Antibody substitutions against a (2Fe-2S) ferredoxin domain

This site asks a binder to solve two chemical problems at once: covering exposed nonpolar side chains, many of them on loops, while accommodating nearby lysines and aspartates that need water or a polar partner. The target is a (2Fe-2S) ferredoxin domain-containing protein from Alphaproteobacteria, and the binder is an antibody Fv. Every structure and binding effect described here is predicted by computation, not measured.

Target sequence: MKHIKTDWTDVVLVCRKCAKKLGGSFGPDGEQSLPKALRKEIARREGGKPMKKPRRKGARVAVVEIDCLDICPKGAAVVVPASAPSRWRSVPRGTDVATLLDEIAPARDQD

Starting antibody: VH: EVQLVQSGAEVKKPGSSVKVSCKASGYSFSRINISWVRQAPGQGLEWMGVIYRAIGMTNYAQKFQGRVTITADESTSTAYMELSSLRSEDTAVYYCARRNHSDDEPSLYWGQGTLVTVSS VL: NFMLTQPHSVSESPGKTVTISCTRSSGDIDGFYVQWYQQRPGSAPTTVIYEDDKRASGVPDRFSGSIDSSSNSASLTISGLKTEDEADYYCQSLDFDHRQWVFGGGTKLTVL

Computed backbone of the complex, before any changes:
Amino acid sequence: MKHIKTDWTDVVLVCRKCAKKLGGSFGPDGEQSLPKALRKEIARREGGKPMKKPRRKGARVAVVEIDCLDICPKGAAVVVPASAPSRWRSVPRGTDVATLLDEIAPARDQD
Amino acid sequence: EVQLVQSGAEVKKPGSSVKVSCKASGYSFSRINISWVRQAPGQGLEWMGVIYRAIGMTNYAQKFQGRVTITADESTSTAYMELSSLRSEDTAVYYCARRNHSDDEPSLYWGQGTLVTVSS
Amino acid sequence: NFMLTQPHSVSESPGKTVTISCTRSSGDIDGFYVQWYQQRPGSAPTTVIYEDDKRASGVPDRFSGSIDSSSNSASLTISGLKTEDEADYYCQSLDFDHRQWVFGGGTKLTVL
């Protein structure tokens, strides 16, 4: 087993199938997919560019798309904070991703 | 095309444990959620629990909490359900089930069932 | 916690139409997808309807599913009823708060 080091303090898991069914309904323009909107907001907060594959260095919050969890909410996507994997969220269309991130991956003071 | 093949029928004494296997064949086993459902004779379907392989988590129905353990072995493409402290009311057919990989048809595939008989 | 309530049994003649209801006791039935399973005697269940109203592969188009938000229920409708449709039928939905499946109690369909 190989250990891979990252700067991540939080990992946000997004059900790929749920998010795909919602289409582009997130972000300030209401046109972004949930993973894209989350990555843009993270980039806005941390600096840099939103990346489909999260950077191992220089990024604190990573968005990872995962395979279906056999959860099928209508009009919403399932999001799982990896640090609290029993605390699943049903994220409806149009949810403000900044508010969502504050709840599931709150900003942390760093030295 | 995925098939789920379960281990054979078992006869157990009260107080013992049973471990039922469910081997997936065909496509990749990785990240497959496997649910376990049982059916007592003449009764309906009862969900027992699931292993969420994509996030490394299990979840059990409250009725079975503390008695059931669901595991998976990636190297053999096999999931397991172990039920301990068996009672006569645990006599049932135990099924494993998984969702289809296809984005277009997320229907369930069921194993053939494993009869577990608990008798003194 | 919620229950999915189905009639215990239904019966109907060949060629006719039968509808099996599945009523959710609390929370919105239309909040999550409903699946329907068919189980013939001695066999494992098989999916007939997924995602409320979509037929599984190989299922005849005389099987249909629907949601009625006003009665907080899902329905399985089988038209042109045939003797091979005689089976037990289960609805299933999701309890998101407890991350578990909930099955209805099952309905025995008899084709007379």

Heavy-chain residues carry the prefix H:, light-chain residues L:, and target residues no prefix. Numbering runs sequentially along each chain. Each mutant is made from and compared with the template, the best design so far, which changes only when a mutant improves on it.

1. Q: What does L:Gly31Leu + L:Tyr33Gly do? A: It gives a far poorer predicted binder. In the template, L:Gly31 makes a backbone-to-backbone hydrogen bond with Lys74, and L:Tyr33 lies against Cys72 and Lys74. The mutant cannot be placed reliably on the target, so its contacts are unknown. Removing the aromatic ring probably costs packing, and leucine may distort the loop, but the two effects cannot be separated.

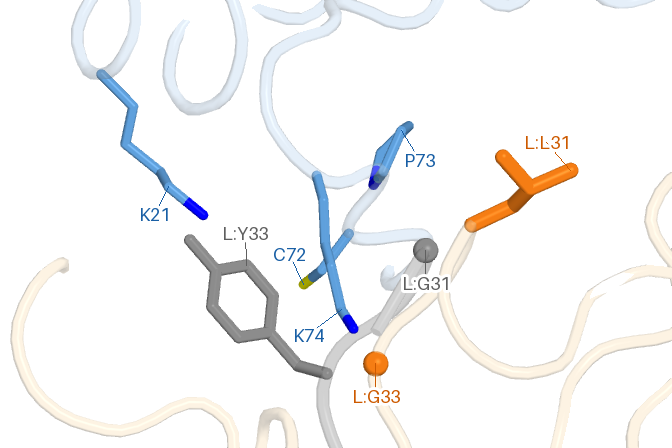
L:Tyr33Gly and L:Gly31Leu, with old side chains in gray, new ones in orange, and the target's Lys21, Cys72, Pro73 and Lys74 in blue. Throughout, dashed lines are the polar contacts of just the one model drawn; the text goes by what most predictions agree on, which may be fewer bonds.

2. Q: How does H:Tyr52Met + L:Asp30Tyr + L:Phe96Gln fare? A: This mutant is a much poorer predicted binder, with no dependable bound structure. Beforehand, H:Tyr52 rests on Trp88, L:Asp30 forms a salt bridge with Lys74, and L:Phe96 covers Ile71, Trp88, Arg89 and Ser90. Giving up both rings around Trp88, together with a charge pair, plausibly removes too much support at once.

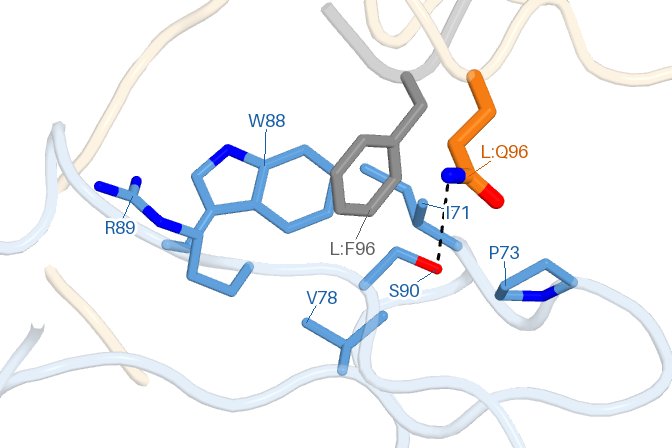
L:Phe96Gln with Ile71, Pro73, Val78, Trp88, Arg89 and Ser90.

3. Q: What follows from H:Asn33Ser + H:Tyr52Arg + H:Arg99Leu? A: Predicted binding is about the same. H:Ser33 touches Asp70 but lacks the asparagine's hydrogen bond to the Leu69 backbone. H:Arg52 now bonds to that backbone while lying against Leu69 and Trp88. H:Leu99 still meets Asp70, without the salt bridge, and H:Ala54 gains contact with Asp67. Gains and losses may roughly cancel.

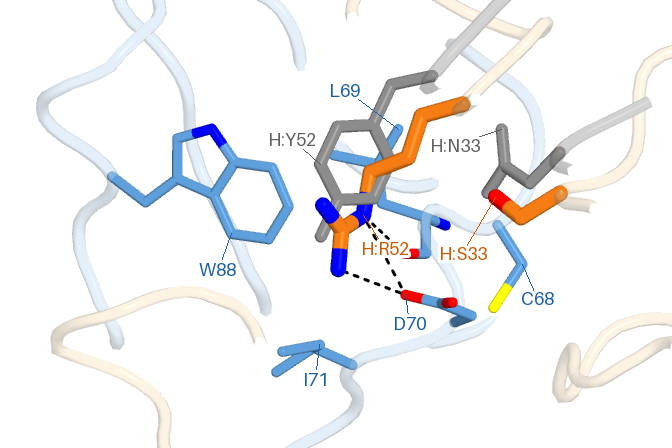
H:Tyr52Arg and H:Asn33Ser near Cys68, Leu69, Asp70, Ile71 and Trp88.

4. Q: What is the effect of H:Arg31Gly + L:Arg99Ile? A: Mutant and template are comparable predicted binders. H:Arg31 only grazes Asp67, so glycine gives up little. L:Ile99 stays against Trp88 but loses the arginine's packing and backbone hydrogen bond at Ser86, while H:Asn33 loses its packing against Leu69. The Ser86 interaction appears dispensable in this setting.

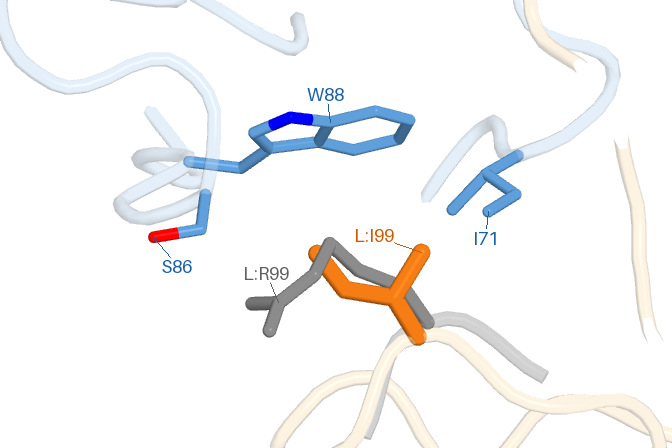
L:Arg99Ile beside Ile71, Ser86 and Trp88.

5. Q: What happens with H:Ala54Ile + L:Gly31Ser? A: The result is a better predicted binder and becomes the template. H:Ala54 scarcely reaches Ile66, Asp67 or Leu69, whereas the larger isoleucine settles against Ile66. L:Ser31 keeps glycine's backbone hydrogen bond with Lys74, though elsewhere H:Asn33 loses its packing against Leu69. The added nonpolar contact is a likely explanation, but serine could also help by restraining its loop.

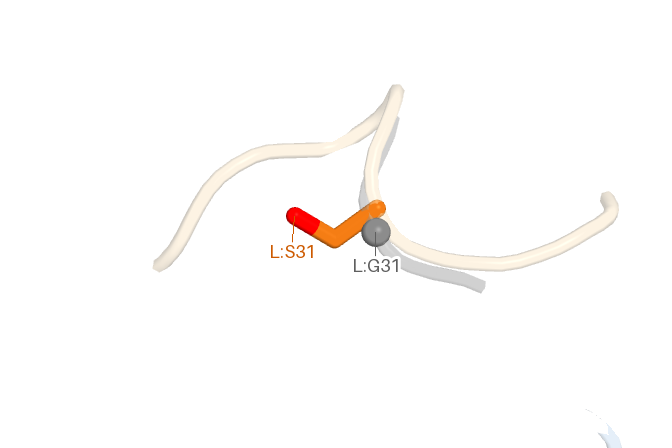
L:Gly31Ser, with no target residue near enough to be drawn.

6. Q: How does H:Tyr52Ile + H:Arg99His + L:Phe96Tyr compare? A: It is a far poorer predicted binder, and its position on the target is uncertain. In the template, H:Tyr52 covers Leu69 and Trp88, H:Arg99 pairs with Asp70, and L:Phe96 meets Ile71, Pro73 and Ser90. Isoleucine has less reach than tyrosine, histidine is mostly uncharged, and the added hydroxyl at L:96 could be awkward to bury. Any of these might contribute.

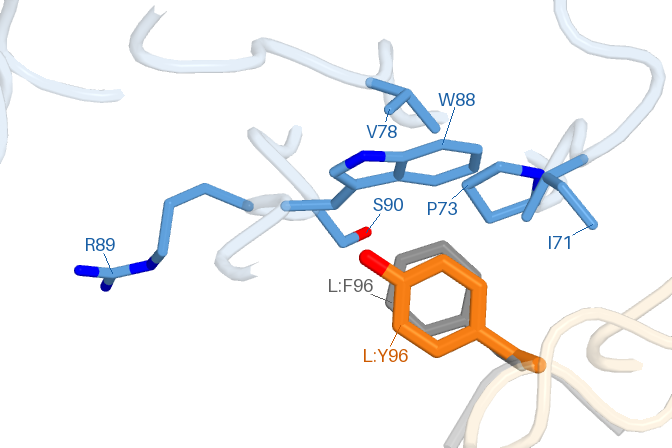
L:Phe96Tyr among Ile71, Pro73, Val78, Trp88, Arg89 and Ser90.

7. Q: What comes of H:Tyr52Arg + L:Phe32Met? A: A better predicted binder emerges, and both substitutions enter the template. H:Arg52 retains tyrosine's contacts with Leu69 and Trp88 and adds a hydrogen bond to the Leu69 backbone. L:Met32 takes over the packing against Pro73. Nearby, H:Asn33 gains contact with Asp70, and L:Phe96 with Trp88. Arginine's long stem and polar tip seem to suit this spot, although with different partners in mutant 3 it brings no net gain.

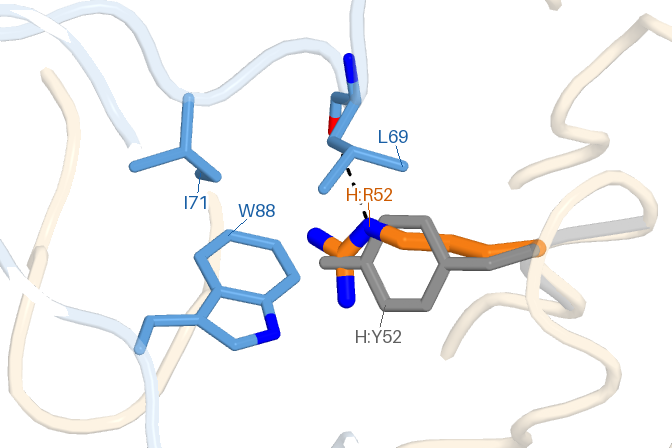
H:Tyr52Arg next to Leu69, Ile71 and Trp88.

8. Q: What does H:Asn33Tyr + L:Asp30Gln + L:Gln100Asp do? A: It makes a poorer predicted binder. H:Asn33 hydrogen-bonds to Asp70 and the Cys68 backbone, whereas tyrosine simply leans on Leu69, and H:Ile54 loses contact with Asp67. L:Gln30 replaces the Lys74 salt bridge with a hydrogen bond. Either residue at L:100 only brushes Ile71. The loss of asparagine's polar bonds is a plausible cause, though it is not isolated.

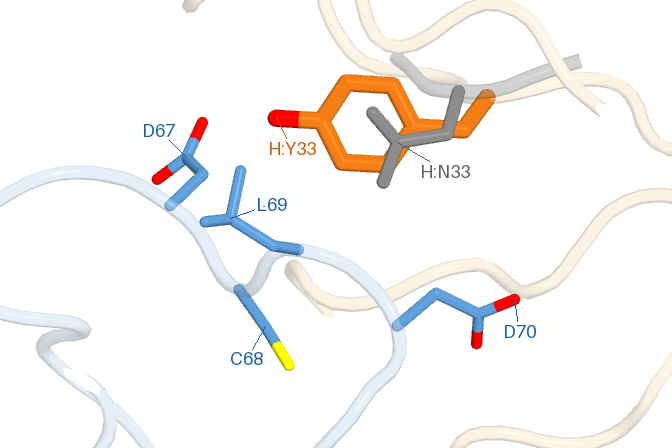
H:Asn33Tyr alongside Asp67, Cys68, Leu69 and Asp70.

9. Q: How does H:His101Gln + L:Asp30Asn turn out? A: Predicted binding hardly changes. Where H:His101 rests against Cys68, glutamine hydrogen-bonds to its backbone. L:Asn30 holds Lys74 through a hydrogen bond in place of a salt bridge. Both positions keep their partners, and the charge at L:30 does not seem essential.

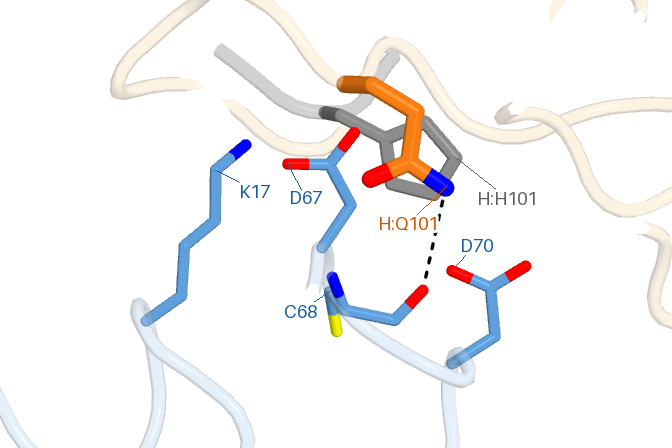
H:His101Gln with Lys17, Asp67, Cys68 and Asp70.

10. Q: What is the result of H:Arg52His + H:Pro106Asp + L:Leu94Asn? A: This is a better predicted binder, carried forward as the template. H:Pro106 hardly reaches Lys17, but aspartate forms a salt bridge with this helix residue. H:His52 gives up the backbone hydrogen bond yet still covers Leu69 and Trp88, and L:Asn94 meets Ile71 as leucine does. H:Met57 gains contact with Trp88 and H:His101 bonds to Asp70, while L:Phe96 leaves Ile71. The new charge pair may drive the gain, but the credit belongs to the combination.

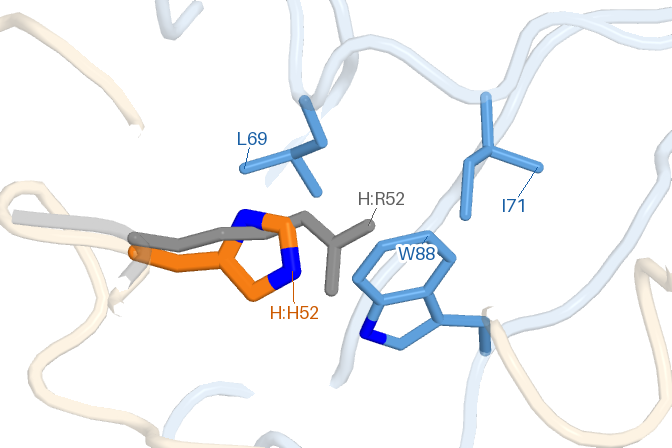
H:Arg52His beside Leu69, Ile71 and Trp88.

11. Q: What happens with H:His101Asn + L:Arg99Gln? A: As a predicted binder, the mutant is about level with the template. H:Asn101 has no lasting contact, losing histidine's hold on Cys68 and Asp70. L:Gln99 preserves the hydrogen bond to the Ser86 backbone and the packing against Trp88, neither of which requires a charge. The contacts do not explain why the loss at H:101 costs so little.

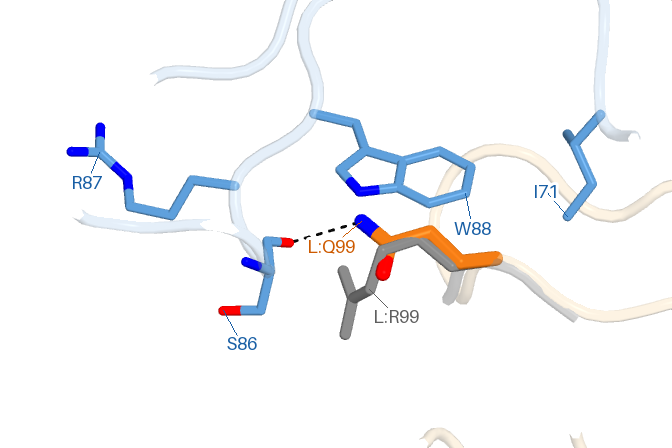
L:Arg99Gln near Ile71, Ser86, Arg87 and Trp88.

12. Q: How does H:Met57Val + L:Met32Leu + L:Asp97Glu fare? A: It is a similar predicted binder. The shorter H:Val57 keeps Pro85 but lets go of Ser86 and Trp88, and L:Leu32 keeps Pro73 but not Ile71. Neither acid at L:97 engages the target steadily. A new hydrogen bond from L:Tyr33 to Lys21 and a salt bridge from L:Glu51 to Lys17 may offset the reduced packing.

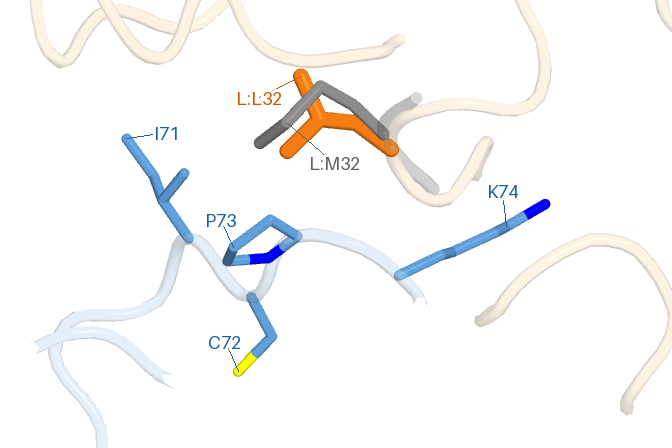
L:Met32Leu with Ile71, Cys72, Pro73 and Lys74.

13. Q: What follows from L:Asp52Phe + L:Arg99Met? A: The pair yields a poorer predicted binder. L:Phe52 lies against Lys74 instead of pairing with its charge, and the salt bridge from L:Asp30 disappears too. L:Met99 still touches Ser86 and Trp88 but lacks the backbone hydrogen bond. H:His101 loses its bond to Asp70 and L:Phe96 leaves Pro73, although L:Met32 and L:Tyr33 gain contacts around Cys72. Covering Lys74 while removing its acidic partners is probably costly.

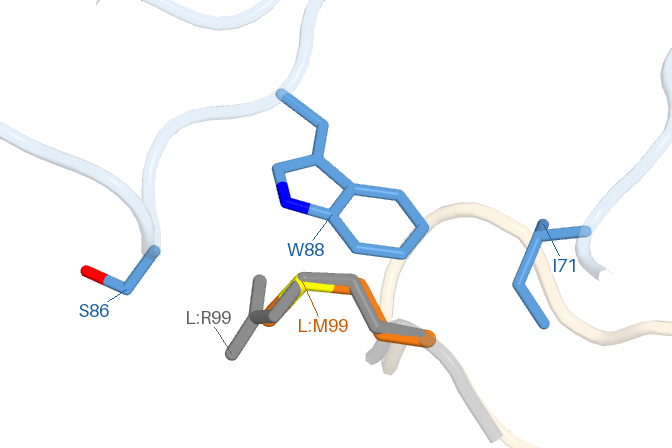
L:Arg99Met next to Ile71, Ser86 and Trp88.

14. Q: What is the effect of H:His101Asn + L:Met32Leu? A: There is little change in predicted binding. H:Asn101 trades the Cys68 and Asp70 contacts for a glancing touch on Asp67, and L:Leu32 again keeps Pro73 while losing Ile71. Together with mutants 11 and 12, this suggests that the lost contacts contribute little.

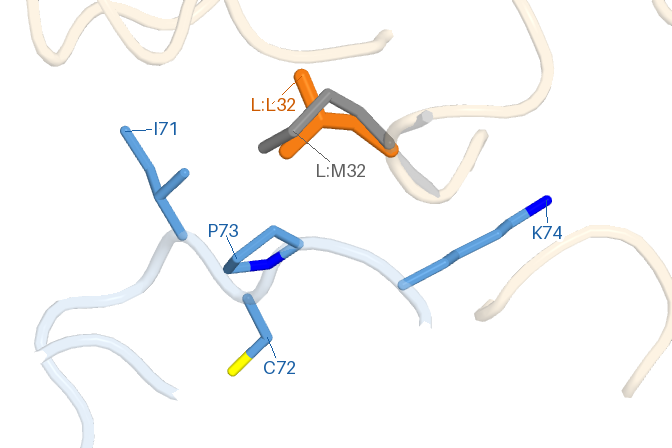
L:Met32Leu alongside Ile71, Cys72, Pro73 and Lys74.

15. Q: How does L:Asp30Gly + L:Asn94Thr compare? A: It roughly matches the template as a predicted binder. L:Gly30 gives up the salt bridge and only skims Lys74, while L:Thr94 maintains the contact with Ile71. L:Asp52, the lysine's other partner in the template, is still available, which may explain the tolerance.

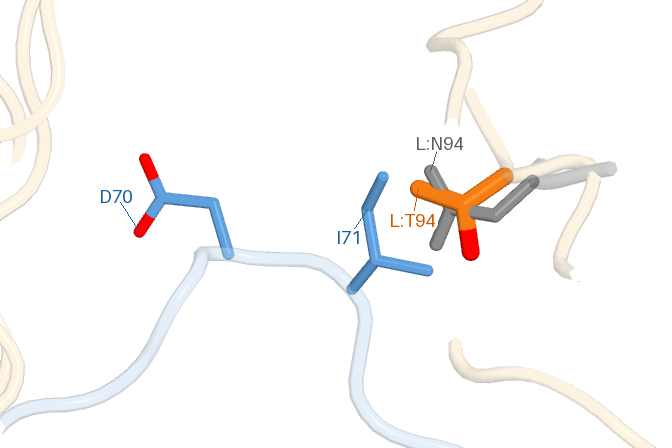
L:Asn94Thr beside Asp70 and Ile71.

16. Q: What comes of H:Arg31Lys + L:Glu51Trp + L:Trp101Asn? A: A poorer predicted binder results. H:Arg31 pairs with Asp67 while sitting near the like-charged Arg16, but lysine merely grazes Asp67. L:Trp51 rests on Lys17 in place of glutamate's salt bridge with Lys21, and L:Asn101 loses tryptophan's contact with Ile71. New backbone hydrogen bonds from H:Ser102 and H:Glu105 to Lys17 do not make up the difference. Since H:31 accepts glycine in mutant 4, the light-chain substitutions are the likelier causes.

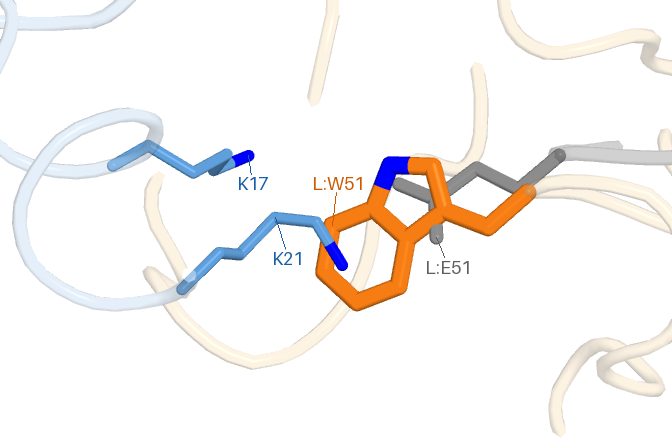
L:Glu51Trp with Lys17 and Lys21.

17. Q: What does H:Met57Val + L:Ser31Asp do? A: It leaves predicted binding essentially unchanged. H:Val57 again retains Pro85 while losing Ser86 and Trp88. L:Asp31 keeps the hydrogen bond with Lys74, presumably because a bond between backbones can accommodate several small side chains.

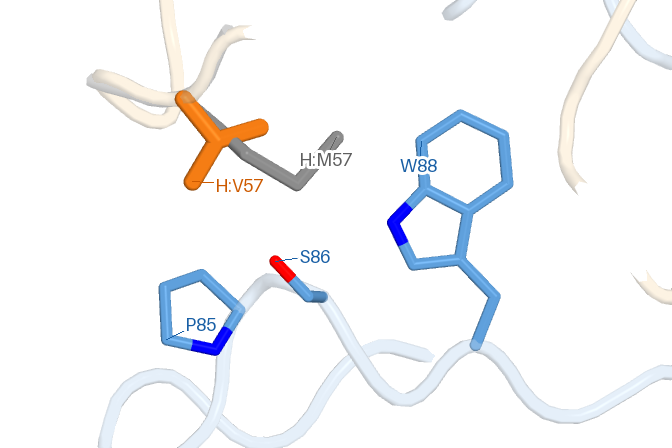
H:Met57Val near Pro85, Ser86 and Trp88.

The best design overall is mutant 10, a far better predicted binder than the starting antibody, with a confidently modelled interface. It carries H:Tyr52His + H:Ala54Ile + H:Pro106Asp + L:Gly31Ser + L:Phe32Met + L:Leu94Asn.

Final antibody: VH: EVQLVQSGAEVKKPGSSVKVSCKASGYSFSRINISWVRQAPGQGLEWMGVIHRIIGMTNYAQKFQGRVTITADESTSTAYMELSSLRSEDTAVYYCARRNHSDDEDSLYWGQGTLVTVSS VL: NFMLTQPHSVSESPGKTVTISCTRSSGDIDSMYVQWYQQRPGSAPTTVIYEDDKRASGVPDRFSGSIDSSSNSASLTISGLKTEDEADYYCQSNDFDHRQWVFGGGTKLTVL

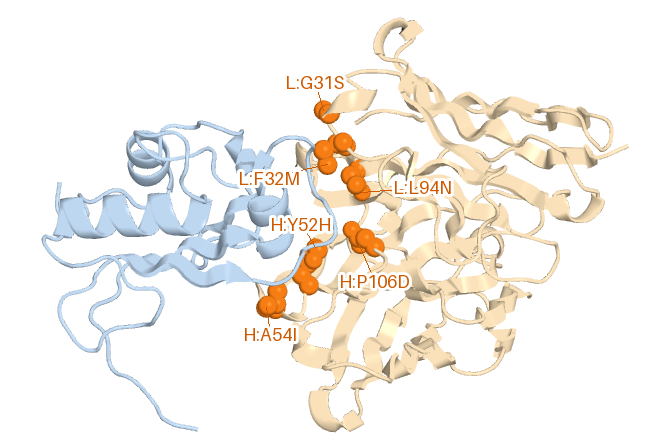
The whole final complex, with the target in pale blue, the binder in pale orange and side chains that differ from the start as orange spheres.

Because every mutant combines substitutions, the target's preferences at single positions are inferences. The predictions favor broad coverage of its nonpolar surface: histidine or arginine at H:52 over Leu69 and Trp88, isoleucine at H:54 against Ile66, and aromatic rings at L:33, L:96 and L:101 along the stretch from Ile71 to Lys74. They also favor a compact hydrogen-bonding residue at H:33, near Cys68 and Asp70, and a small residue at L:31 whose backbone meets Lys74.

For the lysines, the predictions favor acidic partners: H:Asp106 for Lys17, L:Glu51 for Lys21 and L:Asp52 for Lys74. There is more freedom at H:57, H:101, L:30, L:32, L:94 and L:99, each of which accepts some alternatives. They disfavor combinations that put bulky aromatics at H:33, L:51 or L:52, strip the ring from L:33 or L:101, or replace L:Phe96 with a more polar side chain.